User: The target is thiamine diphosphokinase from Trichococcus.

Target sequence: MPSQKVVIVVGGDQTGVAGLLGTYTEGYRFIGADRGALTLAEVLPQFDAAIGDFDSVSAAELERVKEKSARFMVLPAQKDETDTEAALAYAITAYQPEEIILLGALGGRLDHLMSNLWLCYHPRFKDSVAKIVVQDEQNTLRFFQPGNHQLTKDADKKYLSFVSMTPVKKLILCDVAYPLDARDYDHPVALVSNEFKQDKMTFSFEKGLLAVIQSKDKKK

Starting minibinder: SDEEDAEELARIEMKLEEAGGQMSDLMVMKEIYKDDPENMAFIEEMMADVEARMEYLERERAKLLS

Predicted structure:
């Protein structure tokens, strides 16, 4: 089968999501969780699935979501997983995607943000974590497993940050303003506000999980 | 076989474990939607797809083990 690419809009802060959706065009599947499904319904003529308990959506809003989604799946209000978790599991099962873009997961309630980022620890997503890109207007976050990696600078993002999600062994950062040579971190660290020196950089590490964030300052 | 076969076997076993988890998730969804024929039909379609992938992977594993 051809490789699938999926955009999931979840129910956090919807600021700027409509604009970001415009950058994802042909070859993408679109899934909305809770209020994120409403954002998809407002921006797209149709999308692939709406999932959630929809407890924050009015009856009129829900009808619009139903009209524009190919699949409409109501989850029980009482469940052991978040709507983001359910949407990720659905996307992986339905599409076997090579790339998962997660929008609407940052900002707003801090507990939702933390829950969304903590999905990288969930055993059910172990083999998919490297396919997930968490994005909003200011940030692009990717997760990396051990190995050798190359990144290309996002044109509008000034800062490059490395956040250890686990203990990390032998972290090497090359072609950046603040290089590192084989550093170990036995406790959580956030190495923030590095910068690309050119359009590409490389890094490597032997053990652990890293979140790597390209970001920019908010305009006034 | 050799080092390449061992790596391929590990990849297949990882994909089988992943498919097993997907089937488990679908079984839960099947119970949730047991009184919803439209969603049930979709869930059963997904289960059939996962089963076909598991059968393919089992055949590939058998080749490497024999």
């Amino acid at each position: 089968m051809p490789s699938q690419k999926v955009v999931i809009v979840v129910g956090g802060d919807q600021t700027g999501v409509a604009g970001l959706l415009g950058t994802y065009t042909e070859g993408y599947r679109f899934i909305g969780a809770d209020r994120g499904a409403l954002t998809l319904a407002e921006v797209l003529p149709q999308f692939d699935a709406a999932i959630g308990d929809f407890d924050s959506v009015s009856a009129a809003e829900l009808e619009r979501v139903k009209e524009k989604s190919a699949r409409f799946m109501v989850l029980p209000a009482q469940k052991d997983e978040t709507d983001t978790e359910a949407a990720l599991a659905y996307a992986i099962t339905a599409y076997q995607p090579e790339e998962i873009i997660l929008l609407g997961a940052l900002g707003g309630r801090l507990d939702h943000l933390m829950s969304n980022l903590w999905l990288c620890y969930h055993p059910r997503f172990k083999d998919s974590v490297a396919k997930i890109v968490v994005q909003d207007e200011q940030n692009t976050l990717r997760f990396f497993q051990p190995g050798n990696h190359q990144l290309t600078k996002d044109a509008d993002k000034k800062y490059l940050s490395f956040v250890s999600m686990t203990p990390v062994k032998k972290l090497i950062l090359c072609d950046v303003a603040y290089p590192l040579d084989a550093r170990d971190y036995d406790h959580p660290v956030a190495l923030v506000s590095n910068e690309f020196k050119q359009d590409k950089m490389t890094f490597s590490f032997e053990k652990g999980l890293l979140a790597v964030i390209q970001s920019k300052d908010k305009k006034k | 076989s050799d080092e390449e076969d061992a790596e391929e076997l590990a990849r297949i076993e990882m994909k089988l474990e992943e498919a097993g988890g997907q089937m488990s998730d679908l079984m839960v969804m099947k119970e949730i939607y047991k009184d919803d024929p439209e969603n049930m039909a979709f869930i059963e379609e997904m289960m059939a797809d996962v089963e076909a992938r598991m059968e393919y992977l089992e055949r590939e594993r058998a080749k490497l083990l024999s």

Reply: Every structure and effect on binding here is a computational prediction rather than a measurement.

User: Assess whether G21Q and I32Y together damage the minibinder's binding.

Reply: They don't; predicted binding improves, making this variant the current lead. The starting design has no reliable placement on the target. Now Q21 rests against target R124, while Y32 packs against target L75 and P76 and hydrogen-bonds to E81. Tyrosine offers both a greasy ring and a polar tip, but neither change can be credited alone.

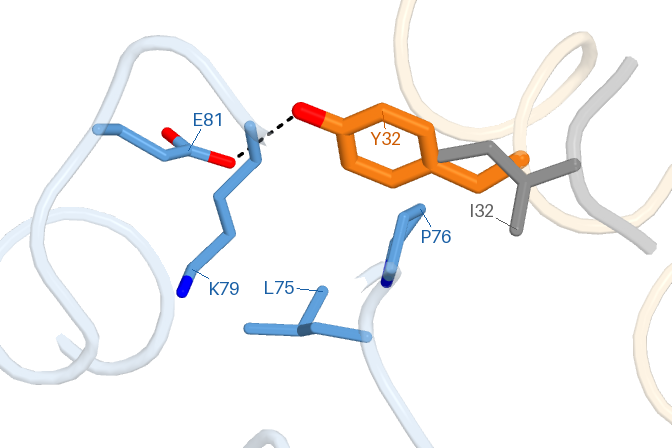
I32Y near target L75, P76, K79 and E81, with the old side chain gray, the new one orange and target residues blue. Here and below, any dashes link polar atoms that lie close in one sampled model; the text counts only contacts that most of the models share.

User: Might adding Q22Y be expected to weaken binding?

Reply: Yes, far poorer binding is expected, so Q22 stays. It lies against target I92 and T93, and with tyrosine the binder has no convincing pose. The ring may be too bulky there.

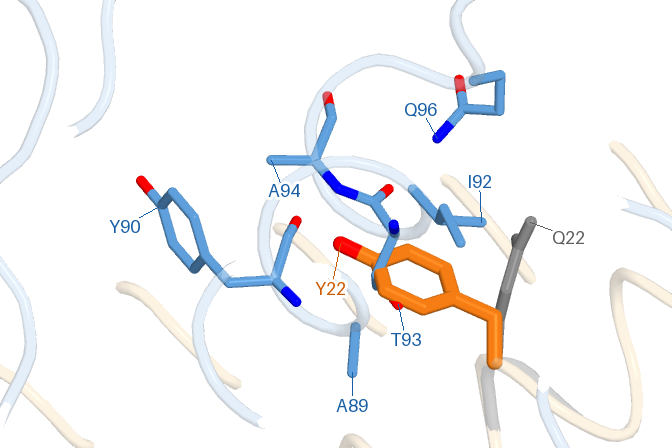
Q22Y overlaid on the earlier design's pose, near target I92 and T93.

User: What's the binding outcome of V28R?

Reply: A large predicted improvement, and it joins the current lead. Valine makes no lasting contact, whereas the longer arginine forms a salt bridge with target E81. That pairing probably outweighs repulsion from nearby target R124.

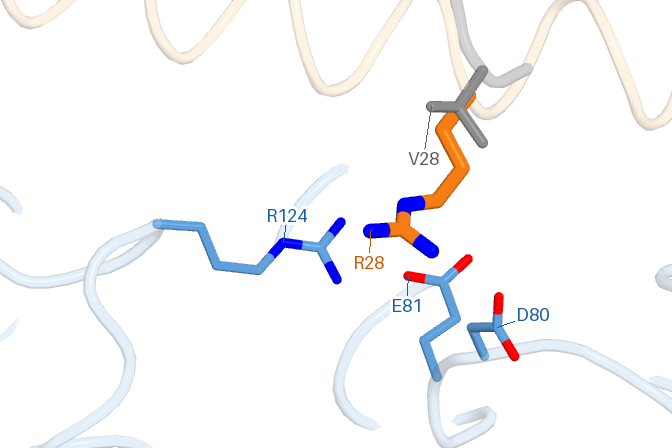
V28R with target D80, E81 and R124.

User: True or false: compared with the current lead, F42H changes binding very little.

Reply: False; modelled binding improves, and H42 is kept. Both rings sit against target R71 and Y90, but histidine also hydrogen-bonds to them, which may explain the gain.

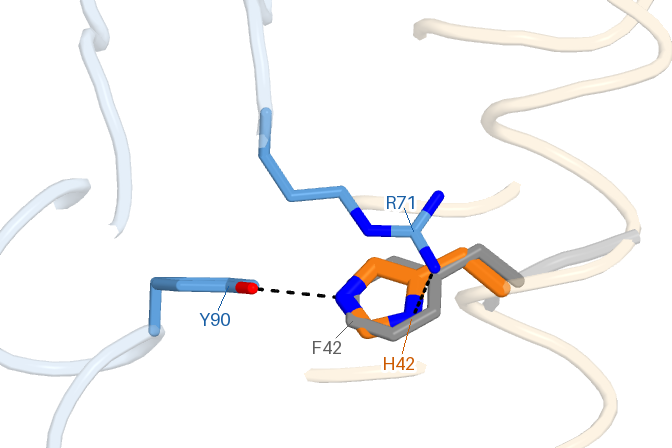
F42H with target R71 and Y90.

User: Can you tell me whether M14K improves or worsens binding?

Reply: Neither; it is predicted to be neutral, so M14 stays. Methionine has no consistent contact and lysine only grazes target D127, suggesting a peripheral position.

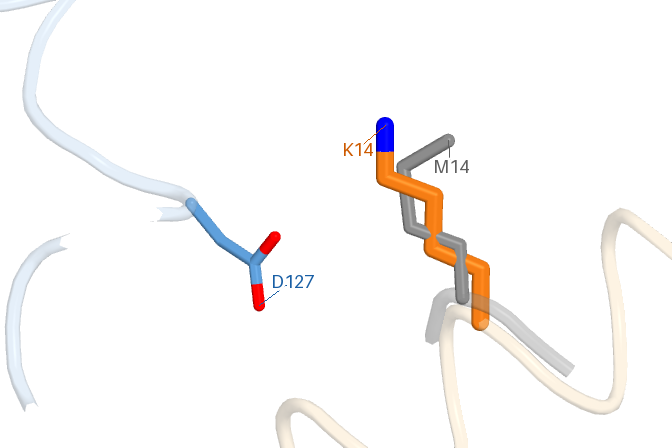
M14K with target D127.

User: Assess whether I43M damages binding.

Reply: It doesn't; computed binding is stable, and the current lead stands. Isoleucine brushes target M73, and methionine brushes both M73 and Y90. Binder R28 gains a hydrogen bond to the target's D80 backbone and binder M46 meets target T93, without evident benefit.

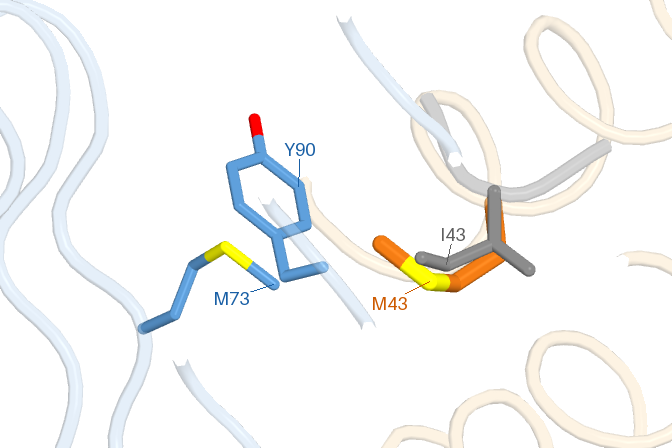
I43M with target M73 and Y90.

User: Might the M29E variant be expected to bind more poorly?

Reply: Yes, much poorer binding is expected, so M29 stays. Methionine packs against target A89 and Y90. Glutamate gives that up and puts a negative charge near target E81, probably a double penalty. Binder E18 and D25 also lose their packing against target D127 and A89, respectively, and new contacts from binder M14 and M46 don't compensate.

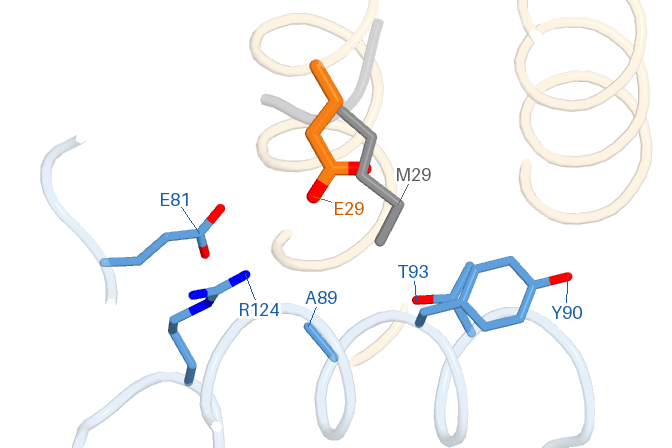
M29E with target E81, A89 and Y90.

User: What's the binding outcome of M29I with Y33M?

Reply: No meaningful shift is predicted, and neither is kept. I29 holds target Y90 but loses A89. M33 holds target M73 but loses tyrosine's packing and backbone hydrogen bond with target V74. New contacts may offset this: binder N39 with target R71 and M73, and binder M46 with target T93.

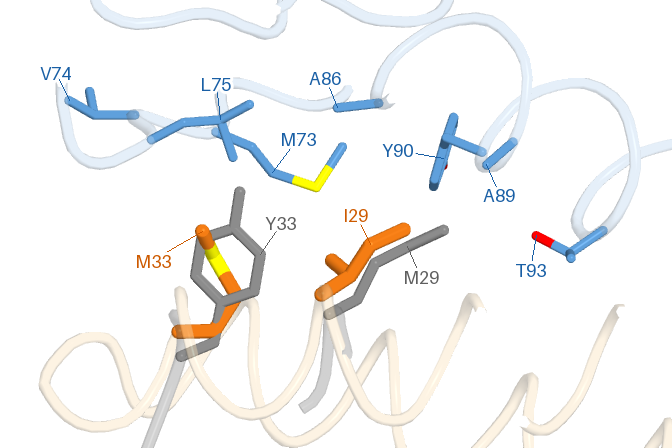
M29I and Y33M with target M73, V74, A89 and Y90.

User: True or false: compared with the current lead, E38K changes binding very little.

Reply: True, by prediction, so E38 stays. Glutamate only skims target R71 and lysine finds no regular partner, so charge seems to matter little here.

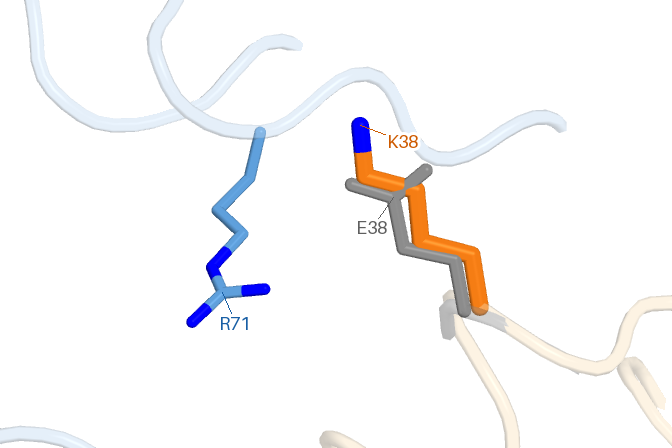
E38K with target R71.

User: Can you tell me whether L26K improves or worsens binding?

Reply: It greatly worsens predicted binding and is dropped. Lysine keeps leucine's contact with target T93 and even adds a hydrogen bond, but binder M29 loses its packing against target A89 and Y90. The long, charged side chain may disturb that neighbouring hydrophobic patch.

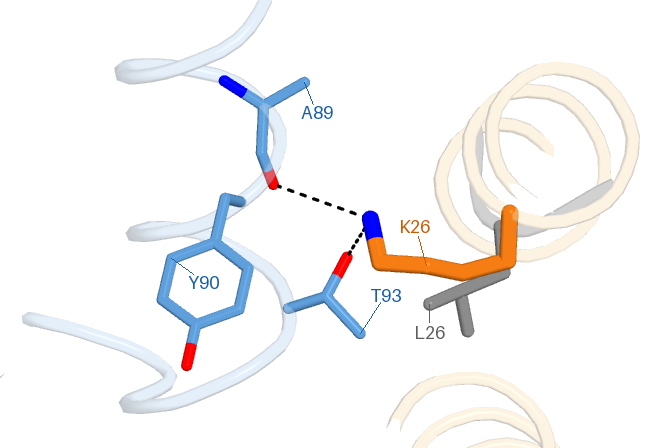
L26K with target A89, Y90 and T93.

User: Assess whether N39W damages binding.

Reply: It does; modelled binding suffers badly, so N39 stays. Asparagine hydrogen-bonds to the backbone of target F72, while the tryptophan variant cannot be placed reliably. The large ring plausibly sacrifices that bond and crowds the target's strand.

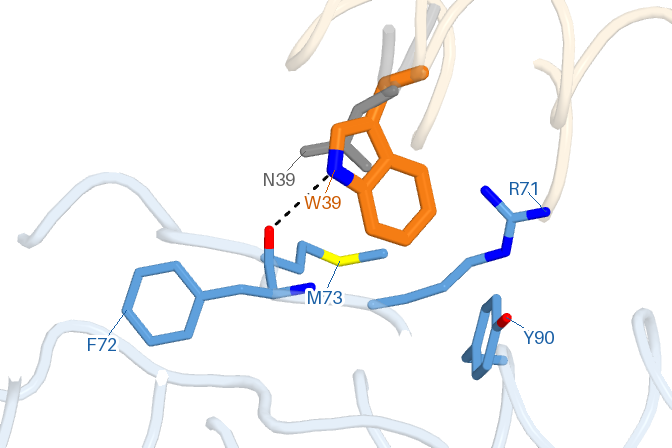
N39W with target R71, F72, M73 and Y90.

User: Might the L26A variant be expected to bind more poorly?

Reply: No; it is predicted to bind better and becomes the current lead. Leucine presses against target T93, whereas alanine hardly reaches it. Binder M46 now meets T93, and binder M29 loses target A89. A smaller side chain may let the helices settle more comfortably, but the contacts don't establish why: the M46 contact also appears in neutral and poorer variants.

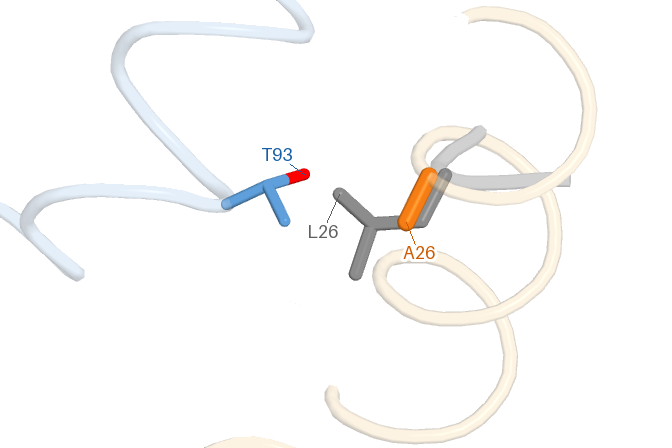
L26A with target T93.

User: What's the binding outcome of D25A?

Reply: A predicted reduction, so D25 stays. Aspartate rests against target A89 and forms a salt bridge with target R124. Alanine only grazes those residues and T93, and binder Q21 loses its R124 contact too. The missing charge pair is the likely cost.

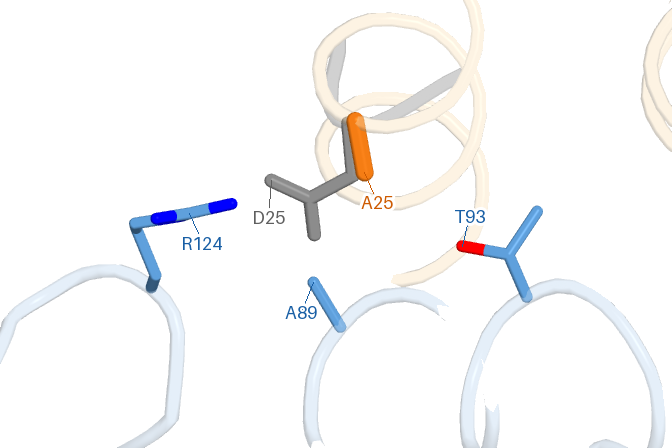
D25A with target A89, T93 and R124.

User: True or false: compared with the current lead, E17R changes binding very little.

Reply: True; computed binding is similar, and E17 stays. Glutamate forms a salt bridge with target K126 but sits near the negative target D127. Arginine pairs with D127 but sits near the positive K126. Each has an attraction and a repulsion, so the trade appears even.

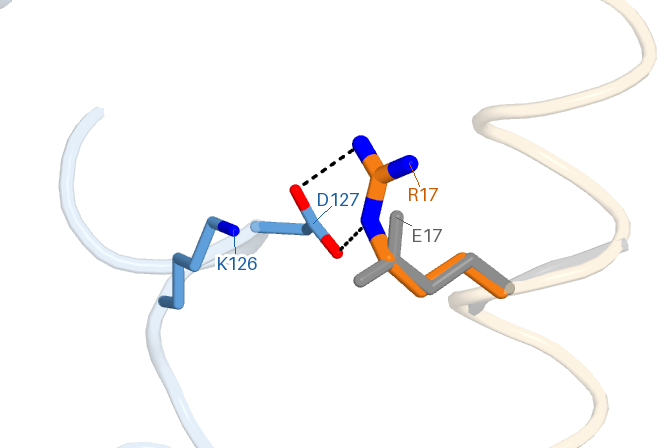
E17R with target K126 and D127.

User: Can you tell me whether Y33I improves or worsens binding?

Reply: Neither; the prediction looks neutral, and Y33 stays. Tyrosine's packing against target M73 and V74, and its bond to the V74 backbone, give way to faint contact with V74 and L75. Binder H42 also loses target M73. Binder M29 and N39 pick up target L75 and M73, respectively, perhaps compensating.

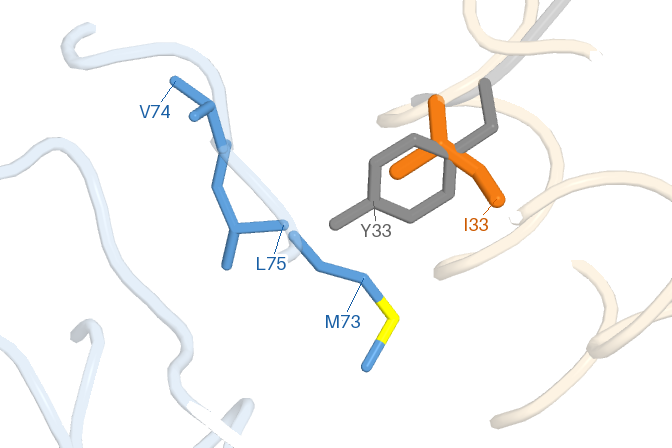
Y33I with target M73, V74 and L75.

User: Which design is best overall?

Reply: The current lead, carrying G21Q, L26A, V28R, I32Y and F42H. It has a confidently modelled interface and is predicted to bind far better than the starting design.

Final sequence: SDEEDAEELARIEMKLEEAGQQMSDAMRMKEYYKDDPENMAHIEEMMADVEARMEYLERERAKLLS

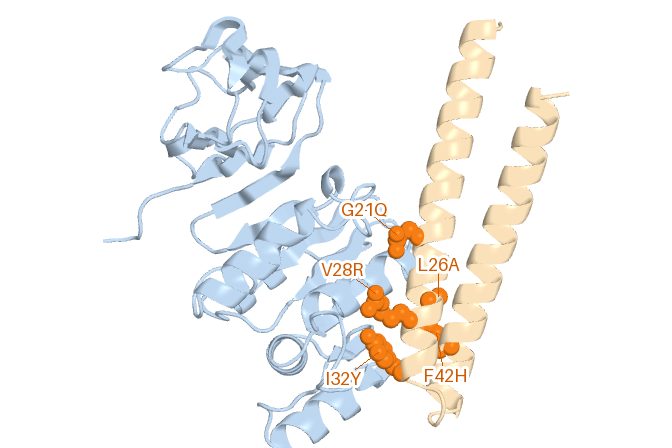
The final complex, with the target pale blue, the binder pale orange and side chains that differ from the start as orange spheres.

User: What does this target want from a binder?

Reply: The predictions favor hydrophobic packing flanked by matched charges and hydrogen bonds. On the binder's first helix, that means a nonpolar residue like M29 against target Y90, an acidic D25 for target R124 and a basic R28 for target E81. Binder Q22 fits against target I92 and T93, and a small residue is preferred at binder position 26. Binder Q21 and Y32, favored as a pair, reach target R124 and the loop spanning L75 to E81.

On the second helix, the predictions favor a compact, polar N39 for the target's F72 backbone and a hydrogen-bonding ring, H42, beside target R71 and Y90. Binder M46 adds packing against target Y90, T93 and A94, though no variant tests it.

Binder positions 14, 17, 33, 38 and 43 tolerate the changes tried without predicted gain. The changes to avoid are bulky aromatics at 22 or 39, a negative charge at 29, lysine at 26 and removal of the acid at 25.